Student: The target is thiamine diphosphokinase from Paracoccaceae, or possibly one domain of it, and the binder is a 91-residue minibinder.

Target sequence: MSDLPFRCAGPVTLVGNGPFSAEMLAEAQTIAPDLIAADRGAHRLAVLRKTARAVIGDMDSLPDPAAFDDGRTRVIHLAEQDTTDFEKCLYATEAPFYLGVGFTGGRIDHTLAVFHAMLRYPSKPVVLVGEDEAMALAPAGRLLRLRLRPGARVSIFPLLPVTGGPSRGLAWPLDGLRLAPGERVGTSNEAAHPLVEMKFDAPGALVMVERPFLAALVHAVAAPPPG

Starting design: MEEKEISSVLEKIIMYIFKIYNGFVILGQYITDEKIIKLFSEAAEKLEKLKNEKIKELKKLSDEELDKEYEKYIEEFNKIIKEFLKKVKKQ

Computed backbone of the complex, before any changes:
Amino acid sequence: MSDLPFRCAGPVTLVGNGPFSAEMLAEAQTIAPDLIAADRGAHRLAVLRKTARAVIGDMDSLPDPAAFDDGRTRVIHLAEQDTTDFEKCLYATEAPFYLGVGFTGGRIDHTLAVFHAMLRYPSKPVVLVGEDEAMALAPAGRLLRLRLRPGARVSIFPLLPVTGGPSRGLAWPLDGLRLAPGERVGTSNEAAHPLVEMKFDAPGALVMVERPFLAALVHAVAAPPPG
Amino acid sequence: MEEKEISSVLEKIIMYIFKIYNGFVILGQYITDEKIIKLFSEAAEKLEKLKNEKIKELKKLSDEELDKEYEKYIEEFNKIIKEFLKKVKKQ
Repeated sequence: MSDLPFRCAGPVTLVGNGPFSAEMLAEAQTIAPDLIAADRGAHRLAVLRKTARAVIGDMDSLPDPAAFDDGRTRVIHLAEQDTTDFEKCLYATEAPFYLGVGFTGGRIDHTLAVFHAMLRYPSKPVVLVGEDEAMALAPAGRLLRLRLRPGARVSIFPLLPVTGGPSRGLAWPLDGLRLAPGERVGTSNEAAHPLVEMKFDAPGALVMVERPFLAALVHAVAAPPPG
Repeated sequence: MEEKEISSVLEKIIMYIFKIYNGFVILGQYITDEKIIKLFSEAAEKLEKLKNEKIKELKKLSDEELDKEYEKYIEEFNKIIKEFLKKVKKQ
């Protein structure tokens, strides 16, 4: 604990054990070049001949953690069993923002646990990279401004109750609209205009855009630090 | 969808394509003039289509072929961006 957090000056791509292509990782690294492996994500990086800055987890899933200690990679063993390795990556590191690769497209329960962890760490912006979409929690009170292709899918799923503030450029406006689990969702909205704006009164709105708009979503939720 | 190793040559080219495309997308976040937004959207759609098509084509090439063809693919992206900039100057 006294050695933490592991500090990164720039944005980080977290790598999990879910499905991803080498292309998906390459795209993520154009935005967040430093890699941190969550648990068995370290083996995924080894197959791709990529070096992580750190490997973080409880080590129950790593057959030989010492094999990753090559003088370039720090192995951070966190034995407590109350959190997932994704959540451990969030509390054990500091970075301006995070991309997540390998946290969607596999087991749904793993992805739900990732959403749970994102809710617990609202000050640490995370954008998940999927095969077909990118997704992030909208920070409460933050105006999200996205340049999208007209007709592009935009989905808003409430992980917690939220009310939409002023919105622009959506086919179905969010102004004053309450969204909540089991009550109302905002999936399959779309860009009616190249400029889309939205804002929410509380944390918990998961915003999902088509994969080509990954960089736009990152910029909207977590502006990169000055060059 | 499983991670598969790609050659370092192919990876480098794919990353350049993503940097060009994503850089253009980010530039669009700063455009406020409605006429320029329309021009931007047209160029962005061309770049998105080109990116998807060329990544598929590049995956079929050997490393030797990639070294020979790389410049042509980058030129096609640059041409679309240059056309956009010319149209903006005429506004």

How does this design sit on the target?

Tutor: All the structures and binding outcomes here are computed predictions, with no experimental measurement behind them. The binder's N-terminal loop forms salt bridges with target Arg44 and Arg49. Its first helix crosses two helical patches of the target, Glu23 to Thr30 and Ala215 to His219. The end of that helix and the following turn meet the target strand carrying Arg147. The second helix runs past target His193, Pro194 and Arg149, then reaches Glu23. This design is our initial reference.

Student: What happens with F18V and G28L?

Tutor: Predicted affinity is far lower. In the binder's first helix, Phe18 rests against target Glu23 and Glu27, and the Gly28 backbone hydrogen-bonds to target Arg147. The candidate has no reliable placement, so its new contacts are unknown. Valine may cover too little surface, or leucine may crowd the target strand.

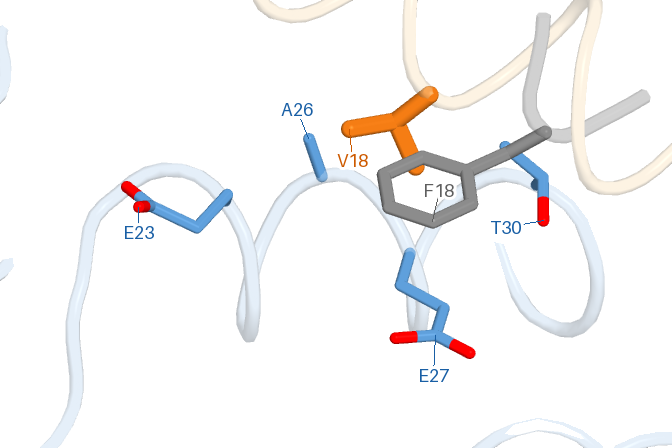
F18V near target Glu23 and Glu27, with the old side chain in gray, the new one in orange and target residues in blue. Only one of the repeated predictions is pictured each time, with dashes for its possible hydrogen bonds; the text follows the consensus of the predictions, so the two can differ.

Student: What about M15Y with E34I?

Tutor: The pair is predicted to be strongly deleterious. Binder Met15, in the first helix, lies against target Ala26, Gln29 and Thr30, while binder Glu34, in the second, hydrogen-bonds to target His193. No dependable complex emerges. A rigid ring may fit poorly where flexible methionine lies, and an isoleucine side chain cannot hydrogen-bond.

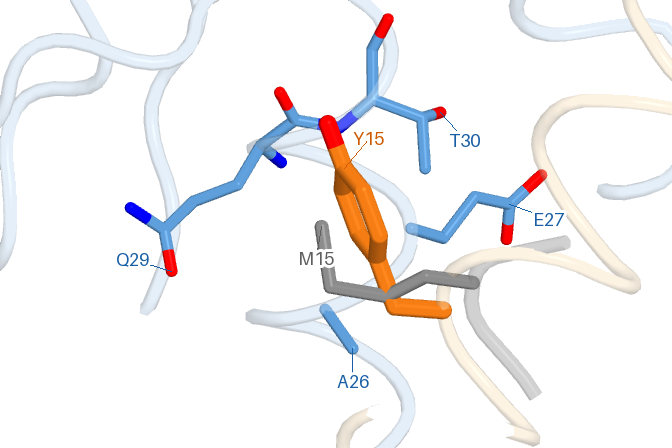
M15Y, overlaid on the reference pose, beside target Ala26, Gln29 and Thr30.

Student: How do K4I and Q29W fare?

Tutor: Predicted affinity is lower. Binder position 4, in the N-terminal loop, only grazes the target with either residue. Binder Gln29, late in the first helix, hydrogen-bonds to the backbone of target Arg147 and touches Ala216 and His219. Tryptophan keeps His219 but otherwise meets target Arg145, Pro225 and Pro226. The ring may be too bulky for the original niche, although its effect is not isolated.

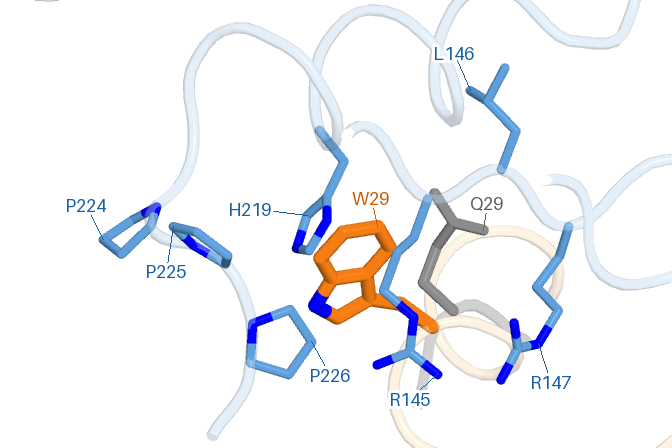
Q29W among target Arg145, Arg147, His219, Pro225 and Pro226.

Student: And F18Y with L58A?

Tutor: Predicted affinity is higher, and this candidate becomes the reference, carrying both mutations forward. Binder Tyr18 keeps the ring's contacts with target Glu23 and Glu27 and adds a hydrogen bond to Glu23. A hydroxyl donor plausibly suits this acidic patch. Binder position 58, in the second helix, has no lasting target contact before or after. Elsewhere, binder Glu34 gains a salt bridge to target Arg168, and binder Glu48 is no longer close to the like charge of target Glu210. Tyrosine is the more obvious explanation, but alanine could contribute.

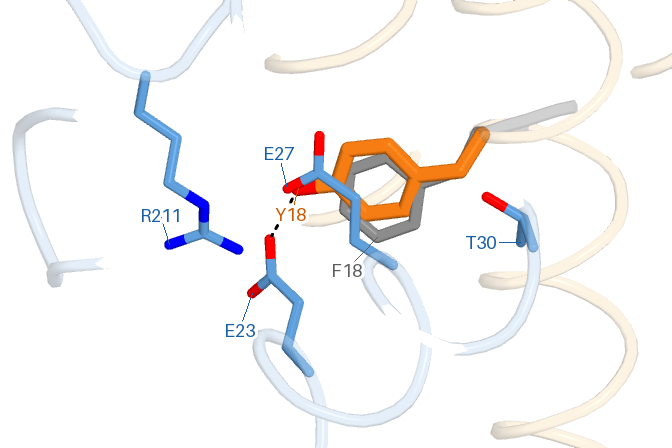
F18Y beside target Glu23, Glu27, Thr30 and Arg211.

Student: What do K4D and E34F do?

Tutor: They lower predicted affinity sharply. Binder Lys4 is peripheral, whereas Glu34 in the reference bonds with target Arg168 and His193. Phenylalanine can supply neither the charge nor the hydrogen bond. With no trustworthy pose this remains an inference, though both hydrophobic replacements of Glu34 so far accompany large losses.

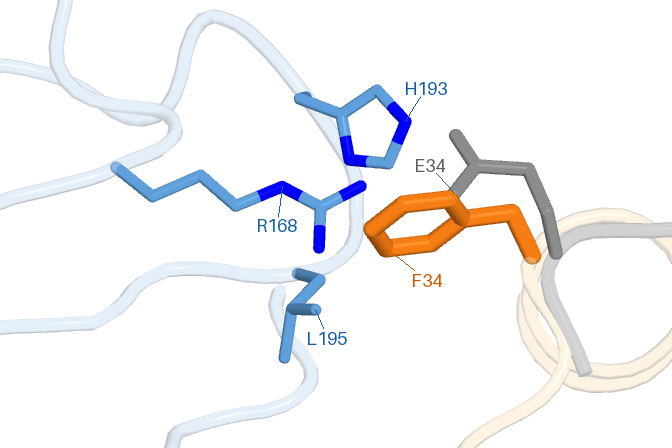
E34F, overlaid on the reference pose, near target Arg168, His193 and Leu195.

Student: How about N22A and K59I?

Tutor: This candidate's predicted affinity is far lower. Binder Asn22, midway along the first helix, touches target Ala215, and binder Lys59, in the second, pairs with target Glu23. Alanine shortens one side chain and isoleucine removes the other's charge. Either could matter, and the modelled placement is too uncertain to tell.

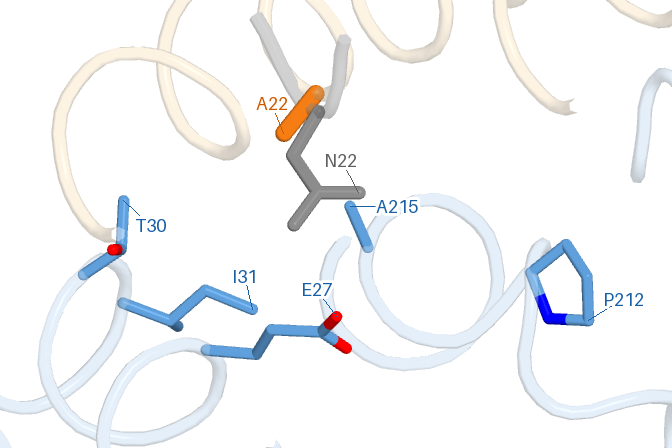
N22A near target Glu27, Thr30 and Ala215.

Student: What follows from E3R with I55Q?

Tutor: A large drop in predicted affinity. In the reference, binder Glu3 in the N-terminal loop forms a salt bridge with target Arg44, and binder Ile55 in the second helix leans on target Glu23. Arginine reverses a charge, while glutamine makes a hydrophobic position polar. The candidate cannot be placed with confidence, so this pair alone does not identify the cause.

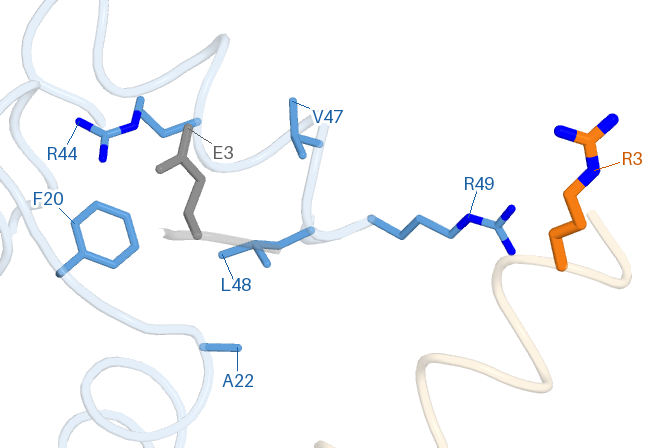
E3R, overlaid on the reference pose, near target Phe20, Arg44 and Leu48.

Student: And E5F with Y30H?

Tutor: Together they are predicted to be neutral. In the binder's N-terminal loop, Phe5 gives up glutamate's salt bridge with target Arg49 but still lies against it. At the end of the first helix, binder Tyr30 touches and hydrogen-bonds to target His219, which histidine hardly reaches. Neither polar interaction appears essential.

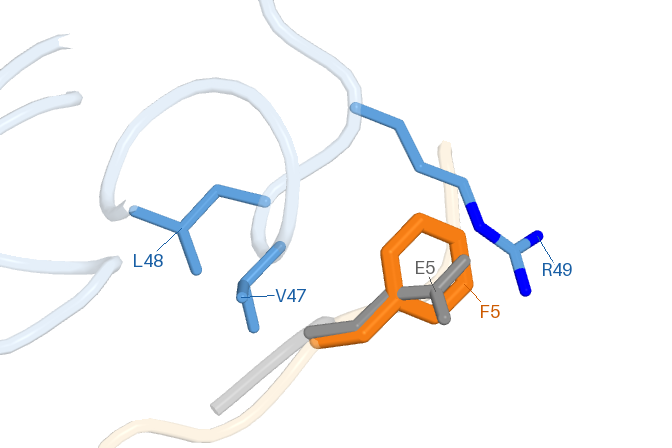
E5F beside target Val47, Leu48 and Arg49.

Student: How does a candidate with M15L and I37Q compare?

Tutor: Its predicted affinity is much lower. Binder Leu15 retains target Ala26 but loses Gln29 and Thr30. In the second helix, binder Ile37 sits against target Arg147, Pro194 and Leu195; glutamine adds a hydrogen bond to Arg147 but loses Leu195. Other contacts shift too: binder Asn22 gains a bond to target Thr30, while binder Glu34 loses its bond to target His193. New hydrogen bonds apparently do not make up for the lost fit.

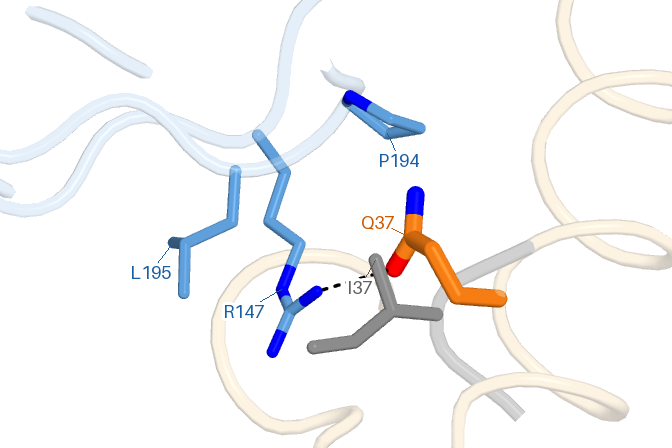
I37Q beside target Arg147, Pro194 and Leu195.

Student: What if E3R comes with Q29S?

Tutor: Predicted affinity is about unchanged. Binder Arg3 loses the link to target Arg44, and Ser29 only brushes the target, without glutamine's hydrogen bond. New contacts from binder Ile26 to target His219 and from the binder's Gly28 backbone to target Arg147 may compensate. Since E3R is tolerated here, I55Q becomes the likelier cause of the earlier loss.

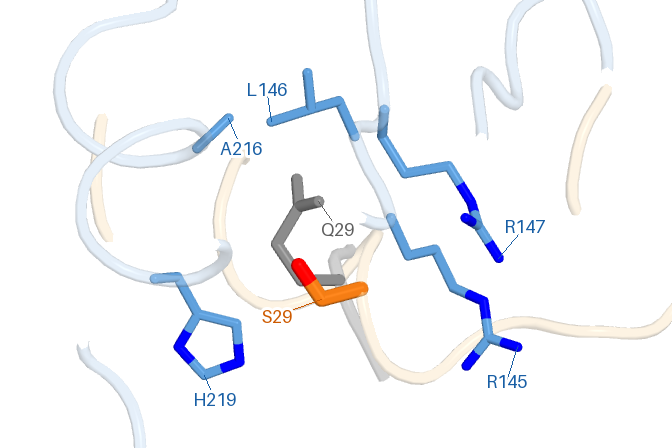
Q29S near target Arg145, Arg147, Ala216 and His219.

Student: What about I37V and F40W?

Tutor: The pair is predicted to be beneficial, and both mutations pass into the new reference. Binder Val37 keeps isoleucine's contacts with target Arg147, Pro194 and Leu195. One turn along the second helix, Phe40 touches target Arg147, and the larger tryptophan also reaches Leu148. Binder Glu34 now rests against target His193 without hydrogen bonding, and binder Glu48 is again near target Glu210. A broader ring beside a smaller hydrophobic neighbor may fit this surface better, but the two contributions cannot be separated.

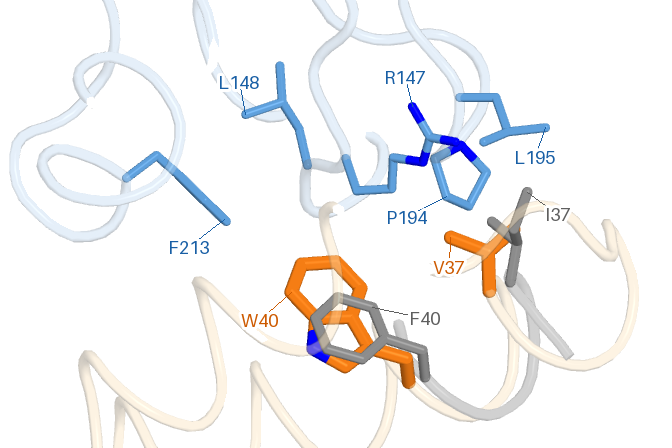
I37V and F40W with target Arg147, Leu148, Pro194 and Leu195.

Student: What is the effect of E2T with E48L?

Tutor: Predicted affinity stays level, so the reference stands. Binder position 2, in the N-terminal loop, goes from marginal contact to none that persists. In the second helix, Leu48 keeps target Pro212 but sheds both the salt bridge to Arg149 and the likely repulsion from Glu210. Binder Glu45 now pairs with target Arg149, so the changes may cancel.

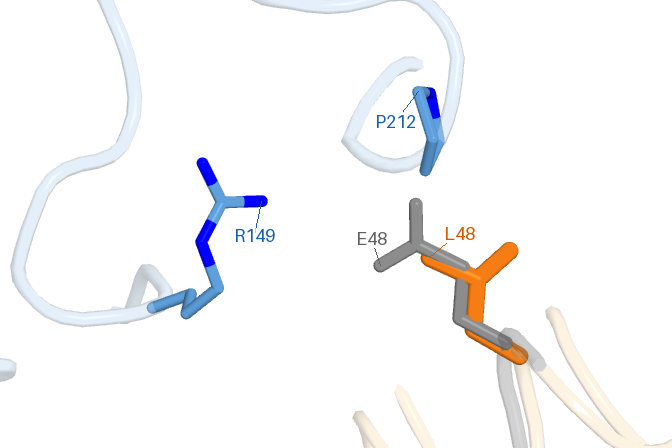
E48L beside target Arg149 and Pro212.

Student: And V25A with G28A?

Tutor: They are predicted to be strongly deleterious. Binder Val25, in the first helix, nestles against target Ala215 and Ala216, and alanine loses that contact. Binder Ala28 presses on target Arg147, which glycine only skims. Meanwhile binder Gln29 loses target Ala216, and binder Trp40 loses target Leu148. Removing bulk at one point and adding it nearby may change how the helix seats.

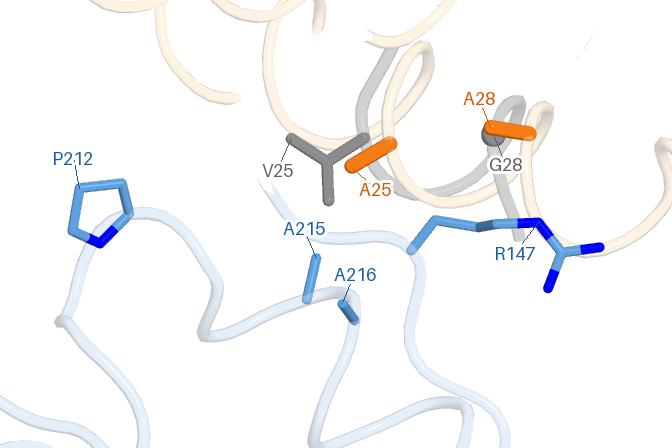
V25A and G28A near target Arg147, Ala215 and Ala216.

Student: How do M1G and E2S compare?

Tutor: There is little change in predicted affinity, and neither is kept. Binder Met1 touches target Pro19, whereas glycine makes only glancing contacts. Binder position 2 stays marginal as serine. The tip of the chain seems to contribute little.

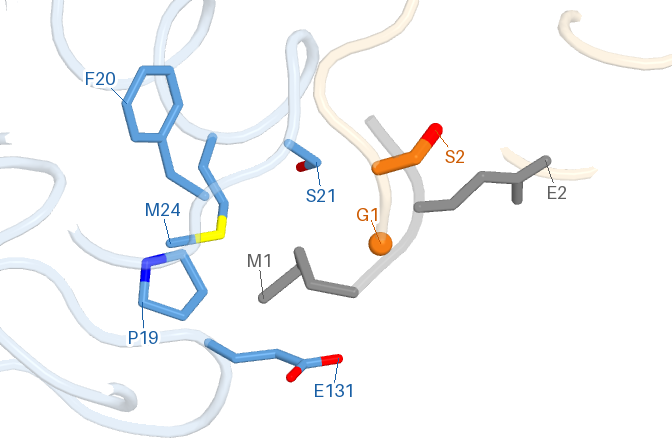
M1G and E2S near target Pro19, Phe20, Ser21 and Glu131.

Student: What happens with M15L and G28D?

Tutor: Predicted affinity falls steeply. No reliable pose is available, but leucine may again miss part of binder Met15's contact with target Ala26, Gln29 and Thr30. Aspartate at binder position 28 might seem a natural partner for target Arg147, yet opposite charges help only if there is room for the side chain. Either mutation could be responsible.

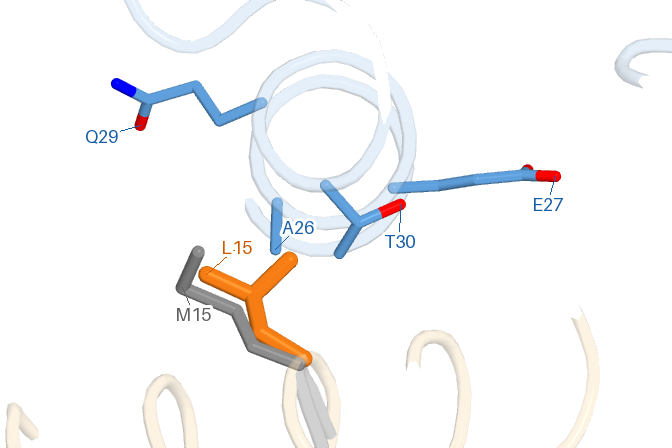
M15L, overlaid on the reference pose, beside target Ala26, Gln29 and Thr30.

Student: And E2L with V25P?

Tutor: Predicted affinity is far lower. Binder Leu2 has no stable contact, much like the marginal glutamate it replaces. Binder Pro25 loses valine's close fit against target Ala215 and Ala216. Nearby, binder Tyr21 loses target Pro212, and binder Asn22 switches its hydrogen bond from target Glu27 to Thr30. Proline lacks the backbone hydrogen that a helix uses, and other changes at position 2 are tolerated, so V25P is the likelier cause.

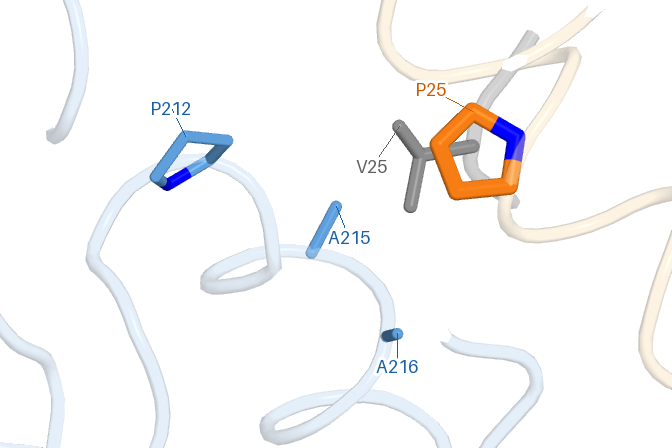
V25P beside target Pro212, Ala215 and Ala216.

Student: What do E2Q and E5D do?

Tutor: They are predicted to be neutral, leaving the reference in place. Binder Gln2 remains at the fringe, near target Phe20. Binder Asp5 preserves the salt bridge to target Arg49, though the shorter side chain no longer lies along it. That extra contact appears dispensable.

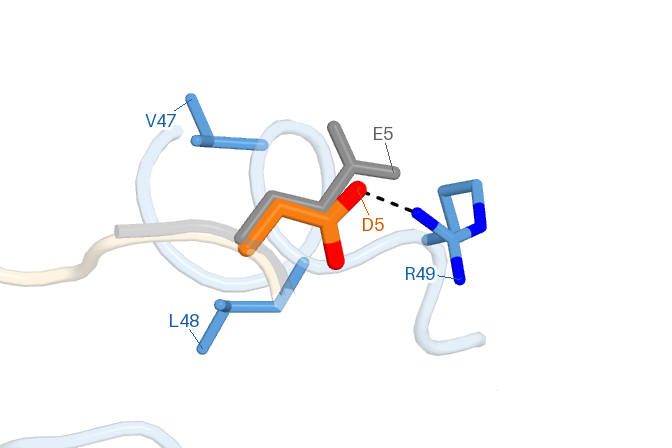
E5D beside target Val47, Leu48 and Arg49.

Student: How about G28K with E45Q?

Tutor: This combination is predicted to be highly deleterious. Lysine puts a long, positive side chain where binder Gly28 approaches target Arg147. Glutamine removes the charge of binder Glu45, which touches target Arg149 from the second helix. Crowding and repulsion at position 28 are plausible, but the complex is too uncertain to show them.

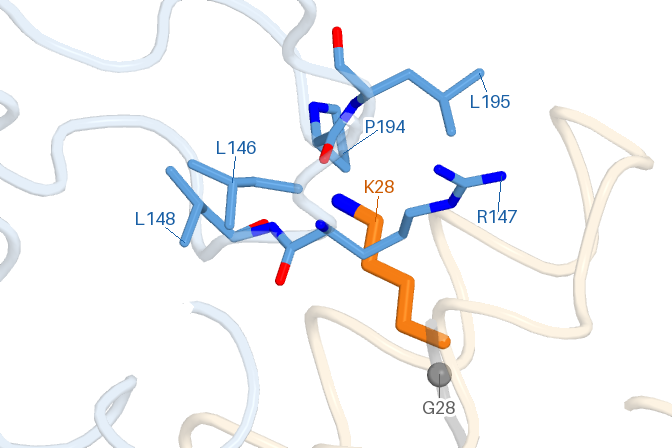
G28K, overlaid on the reference pose, near target Leu146, Arg147 and Leu148.

Student: Which design is best overall?

Tutor: The one carrying F18Y, I37V, F40W and L58A. Its predicted affinity is far higher than the starting design's, and its interface is modelled with confidence.

Final design: MEEKEISSVLEKIIMYIYKIYNGFVILGQYITDEKIVKLWSEAAEKLEKLKNEKIKEAKKLSDEELDKEYEKYIEEFNKIIKEFLKKVKKQ

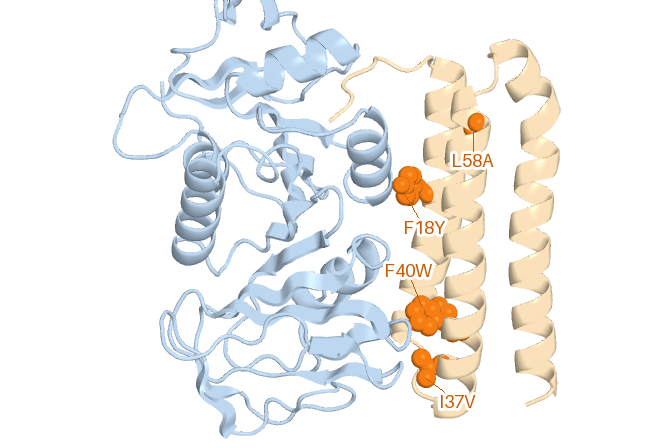
The whole final complex, with the target in pale blue, the binder in pale orange and the side chains changed by F18Y, I37V, F40W and L58A as orange spheres.

Student: What does this target want from a binder, then?

Tutor: The mutations come in pairs, so lessons about single positions are inferences. The predictions favor an aromatic hydrogen-bond donor at binder position 18, facing target Glu23 and Glu27. They also favor a compact hydrophobic residue at binder position 37 with a broad aromatic at 40, together covering target Arg147, Leu148, Pro194 and Leu195. In the first helix, they favor keeping flexible Met15, Val25 against the target's alanines, and tiny Gly28. Binder Asn22, Glu34, Ile55 and Lys59 also look worth preserving, on less direct evidence.

The binder's N-terminal loop is more forgiving, as are serine at 29, histidine at 30 and leucine at 48. The predictions argue against anything larger than glycine at binder position 28, alanine or proline at 25, leucine or tyrosine at 15, tryptophan at 29, hydrophobic residues at 34, and polar glutamine at 37 or 55.